The binder covered a patch of CMP deaminase from Paenibacillus where a strand and the loop leading into it lie beside helices. The patch offered hydrophobic and aromatic side chains, several acidic groups and some accessible backbone.

Target sequence: MSQDELFMREAIKLSKLAVEHGNEPFGAILVKDGEIVFTNENQIYSATDPTFHAEAGLLRRFCEETHITDLHEYTLYSSCEPCYMCSGAMVWTNVGRLVYSASNMELCSILGEQGSPCSQIVFENSHHKPDITAGILREESLSILAAYFSHNTKG

Starting minibinder, 90 residues: QLEERLDPEEREGLRQALELLAEYFPEEASSFVKSMLAPDDPIGRFRRRYYLIKIRDAETREEKVEIVRFRLEASSRFRRARARRRRRRQ

The two are predicted to dock like this:
């Protein structure tokens, strides 16, 4: 199992935990030099904040707590491709590398919606683009997303 | 010293971790404790709480052992990450 797969499994575990806590199935971790240095799960319902996504919430909390604002040496692992808002947050914090599991196109297919390559759109129109690795453990993340969104959503 | 830096939840996590270390990783127990006492900066405090709470809250003994092992392997992951970065720069 690669190091990216080890770290992505932790982000996916957070996506499951988010559902247990009454939120949507999205999780993220921040890694530097082979160590997990921060984690976050989606909290849009429990925090009553529709912007409290796994990724953007992670970046806000990490920068506030550590006073580190340049993340070029950090890798963010997300269980799903970051949306427009979260991708913008990664631009502003200069995240060096992004690894994601399920793509937005794949999520939108589950939702029955027309999707977009949302993170690519943001990064291509910004002053900074992380190095990107897509699709790590994608089937595992997609299974969780499908299970959550395939029936009447409660959370 | 140790008790002063840990809340009751973290102390329970440490107690469980030490039990598992004694059984499965006895030669690494000292190193694990030392890493849990890392400098009291924000990342060190996060790391300590993250692992100790995760160990306490895991549902099975097998899961708890896996968390301990993952933490013990941090230096190996650190060395591999630096080696990969150096190769990419060439």
């Amino acid at each position: 199992m690669s190091q990216d797969e080890l770290f992505m499994r932790e982000a996916i575990k957070l996506s499951k935990l988010a559902v247990e806590h009454g939120n949507e199935p999205f999780g993220a971790i921040l890694v530097k030099d082979g160590e997990i240095v921060f984690t976050n799960e989606n909290q849009i319902y429990s925090a009553t904040d529709p912007t409290f996504h796994a990724e953007a919430g992670l970046l806000r909390r990490f920068c506030e707590e550590t006073h580190i604002t340049d993340l070029h040496e950090y890798t963010l692992y997300s269980s799903c491709e970051p949306c427009y808002m979260c991708s913008g947050a990664m631009v502003w914090t200069n995240v060096g590398r992004l690894v994601y599991s399920a793509s937005n196109m794949e999520l939108c297919s589950i939702l029955g919606e027309q999707g977009s390559p949302c993170s690519q759109i943001v990064f291509e129109n910004s002053h900074h683009k992380p190095d990107i690795t897509a699709g790590i453990l994608r089937e595992e993340s997609l299974s969780i997303l499908a299970a959550y969104f395939s029936h009447n959503t409660k959370g | 010293q140790l008790e002063e830096r840990l809340d009751p939840e973290e102390r329970e996590g440490l107690r469980q971790a030490l039990e598992l270390l004694a059984e499965y990783f006895p030669e690494e127990a000292s190193s694990f404790v030392k890493s849990m006492l890392a400098p009291d900066d924000p990342i060190g405090r996060f790391r300590r709480r993250y692992y100790l709470i995760k160990i306490r809250d895991a549902e099975t003994r097998e899961e708890k052992v896996e968390i301990v092992r993952f933490r013990l392997e941090a230096s190996s992951r650190f060395r591999r990450a630096r080696a990969r970065r150096r190769r990419r720069r060439q």

All structures and binding outcomes described here were computed rather than measured.

At the start, the binder's third helix laid Ile43, Phe46 and Tyr50 along the target's strand from Ile36 to Thr39. Binder Arg47 and Arg71 formed salt bridges with target Glu35, and binder Lys54 formed one with target Glu10. Each mutant carried one or more swaps in the binder and was compared with its parent, the incumbent, meaning the best design up to that point.

## Mutant 1: positions 68 and 74

After Val68 to Ile and Ala74 to Thr, the binder was predicted to hold the target more tightly than the starting design did. Position 68 made no lasting contact in either form. Ala74 had rested against target Glu35, whereas Thr74 lay against target Leu6 and Phe7 and hydrogen-bonded through its backbone to target Gln3. Threonine's small, branched side chain may have suited that hydrophobic spot.

The binder also shifted: its Ser75 gained hydrogen bonds to target Gly34 and Glu35, its Arg47 lost the salt bridge, and its Lys54 no longer sat near the like-charged target Lys13. Neither swap could be credited alone, and both were carried forward.

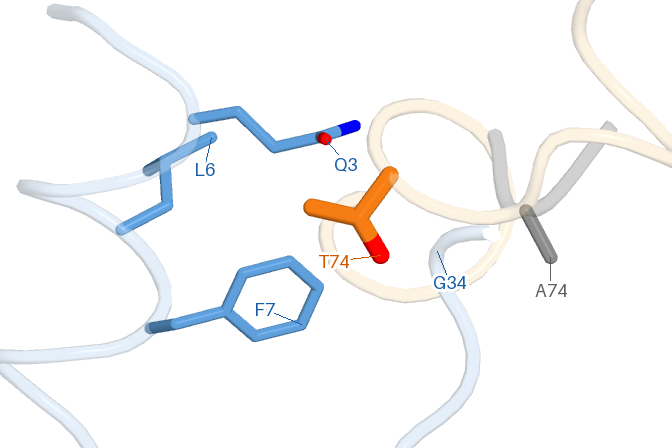
Ala74 to Thr near target Gln3, Leu6, Phe7 and Gly34, with the old binder laid onto the new pose, the old side chain gray, the new one orange and target residues blue. Each close-up shows one of several predicted models, with close polar atoms joined by dashes; the text follows the consensus of the predictions, so the two can differ.

## Mutant 2: positions 46, 74 and 77

Following Phe46 to Tyr, Thr74 to Leu and Arg77 to Asn, the binder was expected to bind far less tightly, and the incumbent stayed. Phe46 had covered target Ile36, Val37, Phe38 and Thr39, while Arg77 had only grazed target Glu35. The mutant could not be placed reliably, so its contacts were unknown. An added hydroxyl against the largely nonpolar strand, or extra bulk at 74, may have spoiled the fit.

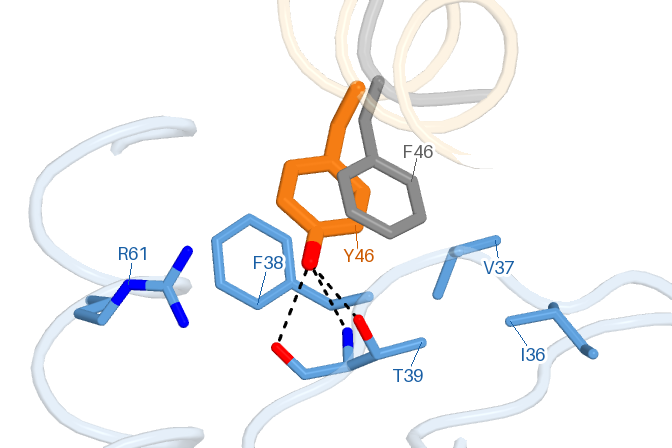
Phe46 to Tyr, with target Ile36, Val37, Phe38, Thr39 and Arg61.

## Mutant 3: position 28

The Glu28 to Asp mutant's affinity was estimated to be higher than the incumbent's. The swap shortened an acidic side chain in the second helix while keeping its charge. Neither residue touched the target steadily, so the contacts did not explain the gain. Asp28 was carried forward.

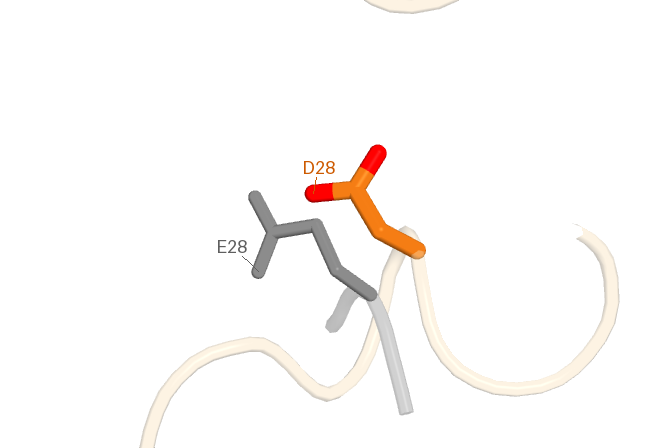
Glu28 to Asp, with no target residue close enough to draw.

## Mutant 4: positions 34, 51 and 74

For Lys34 to Leu, Tyr51 to Leu and Thr74 to Asn, the computed binding verdict was strongly unfavorable, and the swaps were dropped. Lys34 had made no steady contact, and Tyr51 had only brushed target Glu35 and Ile36. Thr74 had the most to lose, sitting against target Leu6 and Phe7 and by now hydrogen-bonding to the backbone of target Gly34. No dependable pose emerged, but the more polar asparagine, lacking threonine's methyl group, plausibly matched those hydrophobic neighbors poorly.

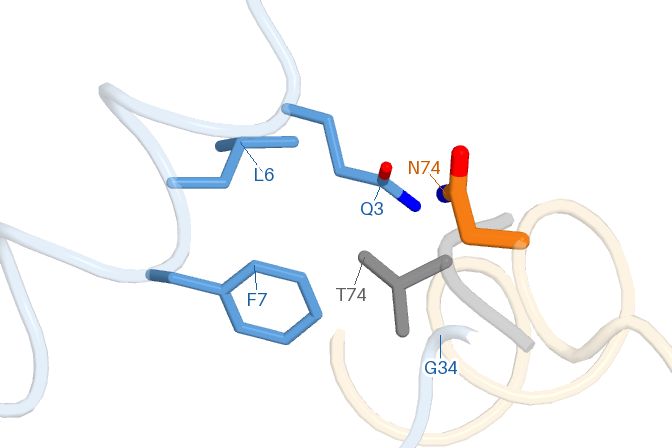
Thr74 to Asn, with target Gln3, Leu6, Phe7 and Gly34.

## Mutant 5: positions 71 and 76

Introduced into the incumbent, Arg71 to Ala and Ser76 to Thr produced a large loss in predicted binding and were not kept. Short, uncharged alanine gave up the salt bridge to target Glu35, and a renewed bridge from binder Arg47 apparently did not compensate. Thr76 kept a hydrogen bond to the backbone of target Asp33 but lost serine's packing and backbone-to-backbone bond there. Binder Phe46 also lost touch with target Ile36. Either swap could have contributed.

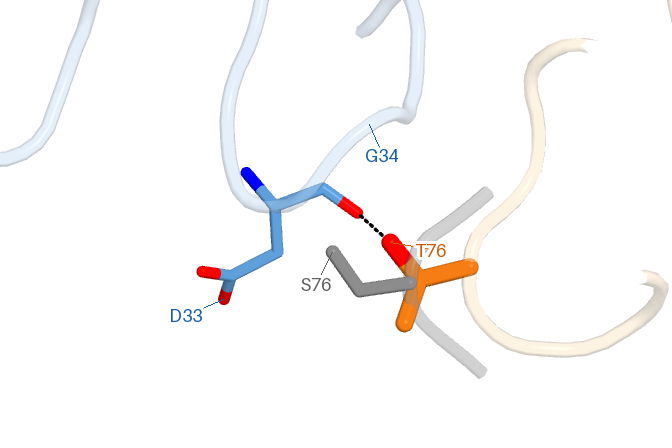
Ser76 to Thr, with target Asp33 and Gly34.

## Mutant 6: positions 56 and 86

After Arg56 to Tyr and Arg86 to Ala, the modelled binder held the target about as tightly as the incumbent, which remained in place. These positions, in the third and fifth helices, had no steady target contact before or after. That probably explained why removing their positive charges mattered little, even opposite an acidic patch.

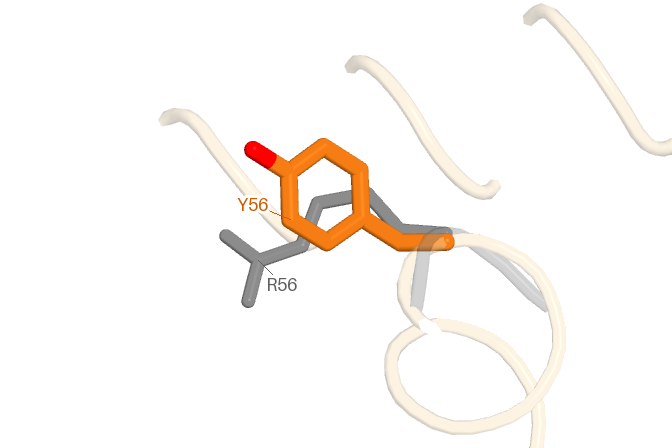
Arg56 to Tyr, with no target residue near enough to show.

## Mutant 7: positions 51, 71 and 76

Following Tyr51 to Phe, Arg71 to Ala and Ser76 to Thr, the binder was predicted to bind much less tightly, and the mutant was set aside. The salt bridge to target Glu35 vanished again, Phe51 lacked tyrosine's light contacts, and Thr76 only skimmed target Asp33 and Gly34. Binder Phe46 and Tyr50 both came away from target Ile36, suggesting that the loss of polar contacts had loosened the hydrophobic packing too.

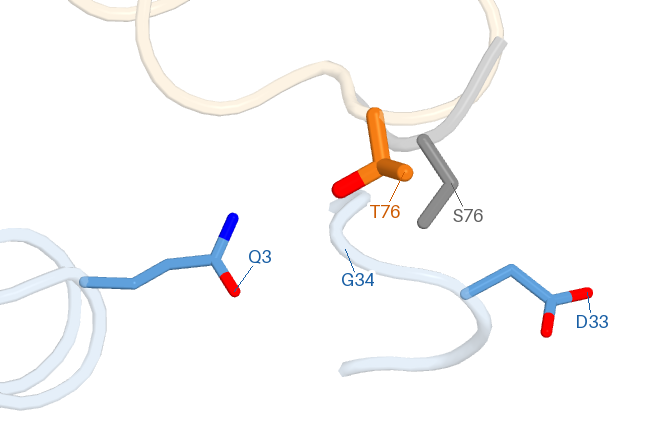
Ser76 to Thr, with target Gln3, Asp33 and Gly34.

## Mutant 8: positions 43 and 54

With Ile43 to His and Lys54 to Tyr, affinity was estimated to be far below that of the incumbent, which stayed. Ile43 had nestled against target Val37 and Phe62, and Lys54 had paired with target Glu10. The mutant had no trustworthy pose, but both swaps were plausible causes: histidine brought a polar ring to a greasy site, and tyrosine could not supply lysine's positive charge.

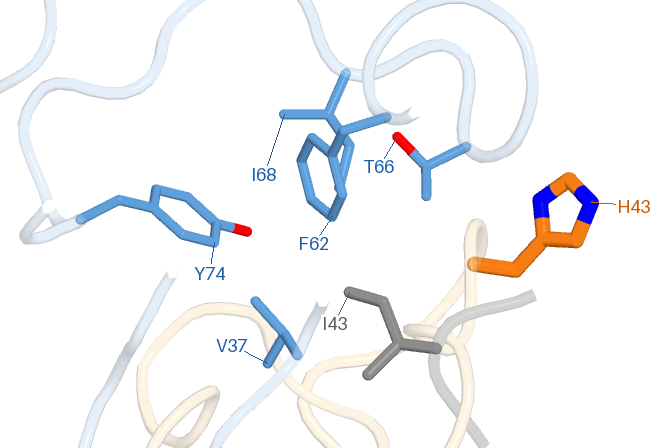
Ile43 to His laid onto the earlier design's pose, with target Val37, Phe62, Thr66, Ile68 and Tyr74.

## Mutant 9: position 50

For Tyr50 to Asn, the predicted binding verdict was sharply unfavorable, and tyrosine was retained. Tyr50 had done two jobs, lying against target Ile36 and Thr39 while hydrogen-bonding to target Glu10. Asparagine can also form hydrogen bonds, but it was probably too short to reach and too small to replace the ring. The mutant could not be positioned with confidence, and here a single swap was responsible.

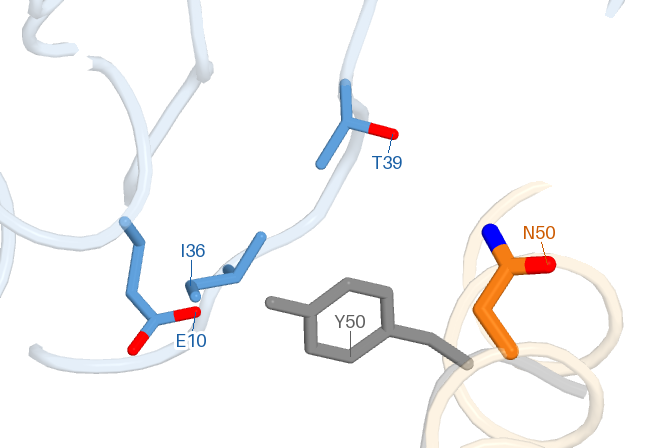
Tyr50 to Asn laid onto the earlier design's pose, with target Glu10, Ile36 and Thr39.

## Mutant 10: positions 46, 47 and 74

Introduced together, Phe46 to Leu, Arg47 to Tyr and Thr74 to Met produced a steep loss in computed binding and were discarded. No reliable complex was obtained. Arg47 had made only glancing contact with target Glu35, so the other swaps were likelier causes. Leucine may have covered less of the strand than phenylalanine, and the long methionine may have crowded target Leu6 and Phe7.

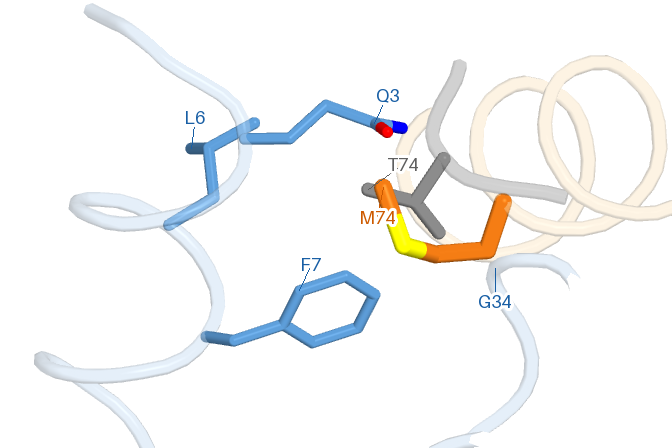
Thr74 to Met laid onto the earlier design's pose, with target Gln3, Leu6, Phe7 and Gly34.

## Mutant 11: positions 39, 76 and 81

After Pro39 to Gly, Ser76 to Thr and Ala81 to Glu, the binder was predicted to grip the target more tightly than the incumbent, and all three swaps were carried forward. Position 39, in a loop, and position 81, in the fifth helix, made no steady contact in either form. Thr76, which shares serine's hydroxyl, preserved the hydrogen bonds and packing with target Asp33.

The contacts therefore left the gain unexplained. Threonine was evidently tolerable here, however, which turned suspicion toward Arg71 to Ala in mutants 5 and 7.

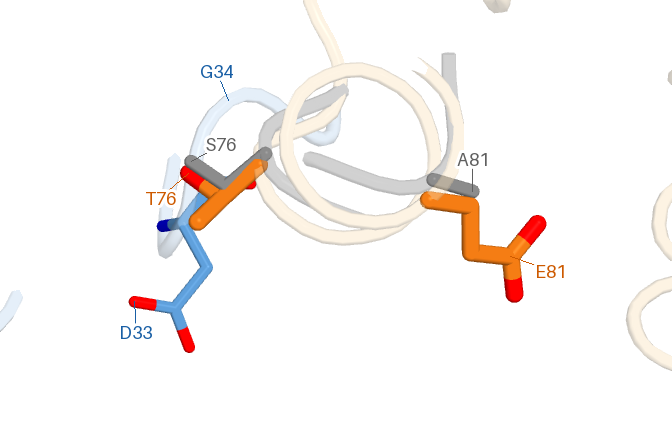
Ser76 to Thr and Ala81 to Glu, with target Asp33 and Gly34.

## Mutant 12: positions 51 and 71

Following Tyr51 to Phe and Arg71 to Ala, the binder was expected to bind less tightly than the new incumbent, and neither swap was kept. Position 51 lost its faint contacts, and position 71 its salt bridge to target Glu35. Binder Arg47 again took over that glutamate, yet binder Phe46 and Phe70 both lost contact with target Ile36. A bridge from position 71 may have helped seat the binder in a way that one from 47 could not.

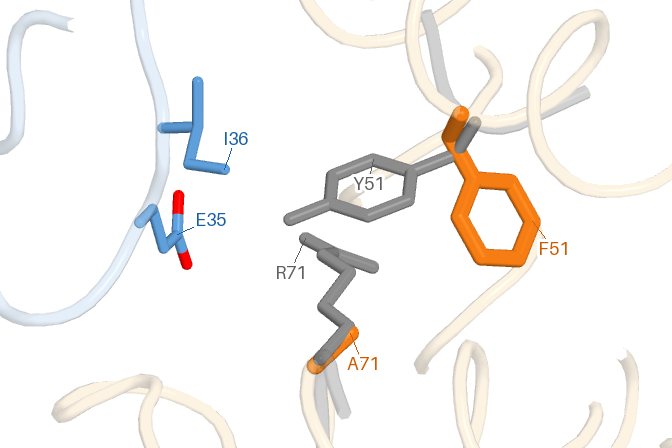
Arg71 to Ala and Tyr51 to Phe, with target Glu35 and Ile36.

## Mutant 13: position 53

The Ile53 to Thr mutant's affinity was estimated to be close to that of the incumbent, which stayed. Although next to binder Lys54, position 53 did not engage the target steadily with either side chain, so a smaller, more polar residue probably had little to disturb at the interface.

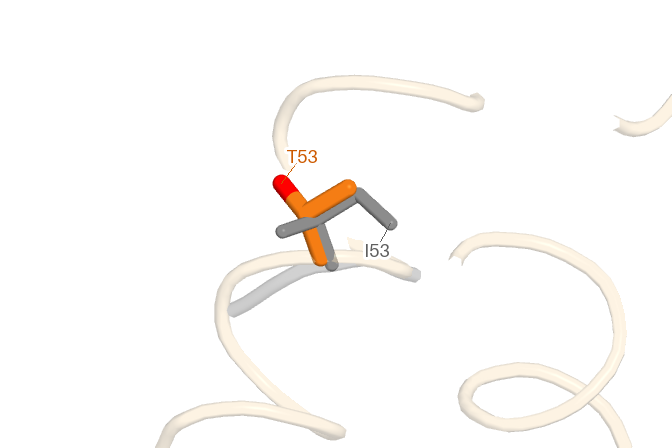
Ile53 to Thr, with no target residue within drawing range.

## Mutant 14: positions 13, 44 and 71

For Gly13 to Ala, Gly44 to Ala and Arg71 to Ala, the computed binding verdict was heavily unfavorable, and the mutant was dropped. Positions 13 and 44 had no stable target contact before or after. The missing salt bridge to target Glu35 was again the likeliest cause, though the added methyl groups could also have disturbed the binder's own packing.

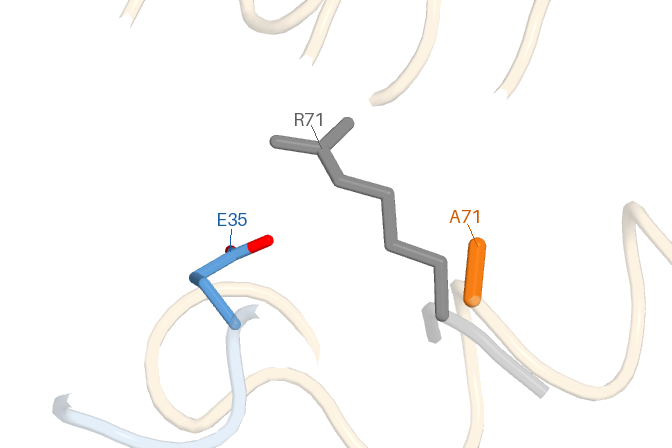
Arg71 to Ala, with target Glu35.

## Mutant 15: positions 42 and 71

Placed in the incumbent, Pro42 to Asn and Arg71 to Tyr produced a large drop in predicted binding and were not adopted. Pro42 had leaned on target Glu65 and Thr66, and Asn42 kept the Thr66 contact while hydrogen-bonding to the Glu65 backbone. Tyr71 made no lasting contact, suggesting that bulk was no substitute for arginine's charge. Binder Thr74 and Ser75 also lost their hydrogen bonds to target Gly34, and binder Ile43 parted from target Phe62.

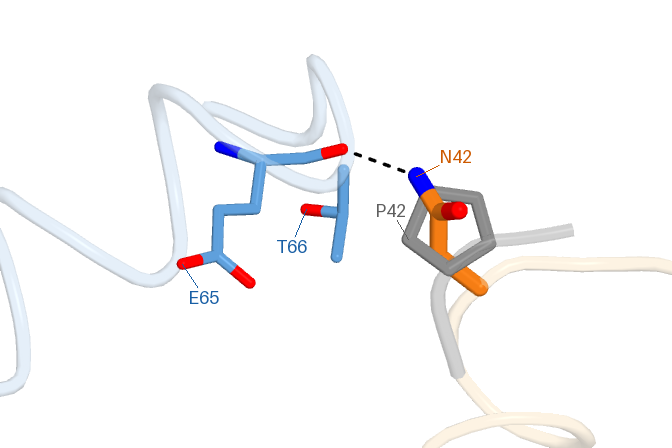
Pro42 to Asn, with target Glu65 and Thr66.

## Mutant 16: positions 51, 70 and 73

After Tyr51 to Arg, Phe70 to Asp and Glu73 to Arg, the modelled binder held the target far more loosely, and the incumbent stood. Tyr51 and Glu73 had been marginal contacts, but Phe70 had spread across target Leu6, Phe7, Glu10 and Ile36. With no credible pose, the cause could only be inferred: aspartate removed an aromatic ring from a hydrophobic patch and would have put a negative charge near target Glu10.

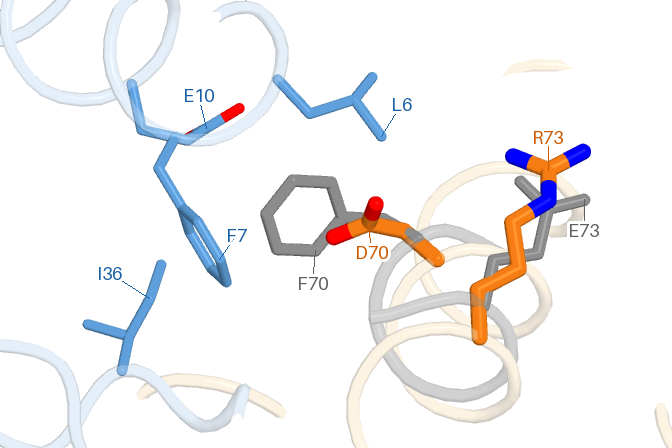
Phe70 to Asp and Glu73 to Arg laid onto the earlier design's pose, with target Leu6, Phe7, Glu10 and Ile36.

## The resulting design

The best design was mutant 11, predicted to bind far better than the start. It carried Glu28 to Asp, Pro39 to Gly, Val68 to Ile, Ala74 to Thr, Ser76 to Thr and Ala81 to Glu.

Final sequence: QLEERLDPEEREGLRQALELLAEYFPEDASSFVKSMLAGDDPIGRFRRRYYLIKIRDAETREEKVEIIRFRLETSTRFRRERARRRRRRQ

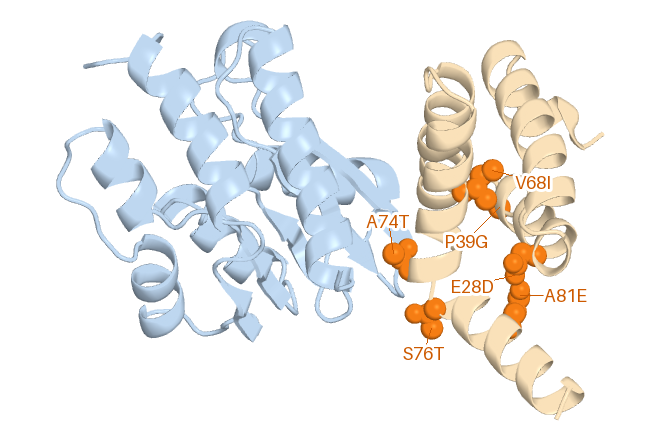
The whole final complex, with the target pale blue, the binder pale orange and side chains that differ from the start as orange spheres.

The predictions favored a hydrophobic center on the binder: Phe46 and Tyr50 over the target's strand, Ile43 against target Val37 and Phe62, and Phe70 against target Leu6, Phe7 and Ile36. Around it they favored long, positive side chains, Lys54 for target Glu10 and Arg71 for target Glu35. Small hydroxyl-bearing residues at binder positions 74 to 76 supplied hydrogen bonds to the target's backbone at Asp33 and Gly34.

The predictions disfavored mutants that shrank the central aromatics, made hydrophobic contacts more polar, enlarged Thr74 or removed either salt bridge. Of these positions only Tyr50 was tested alone, although every mutant lacking Arg71 fared worse. Swaps away from the interface sometimes helped for reasons the contacts did not reveal, but each predicted gain left the aromatic center, Lys54 and Arg71 in place.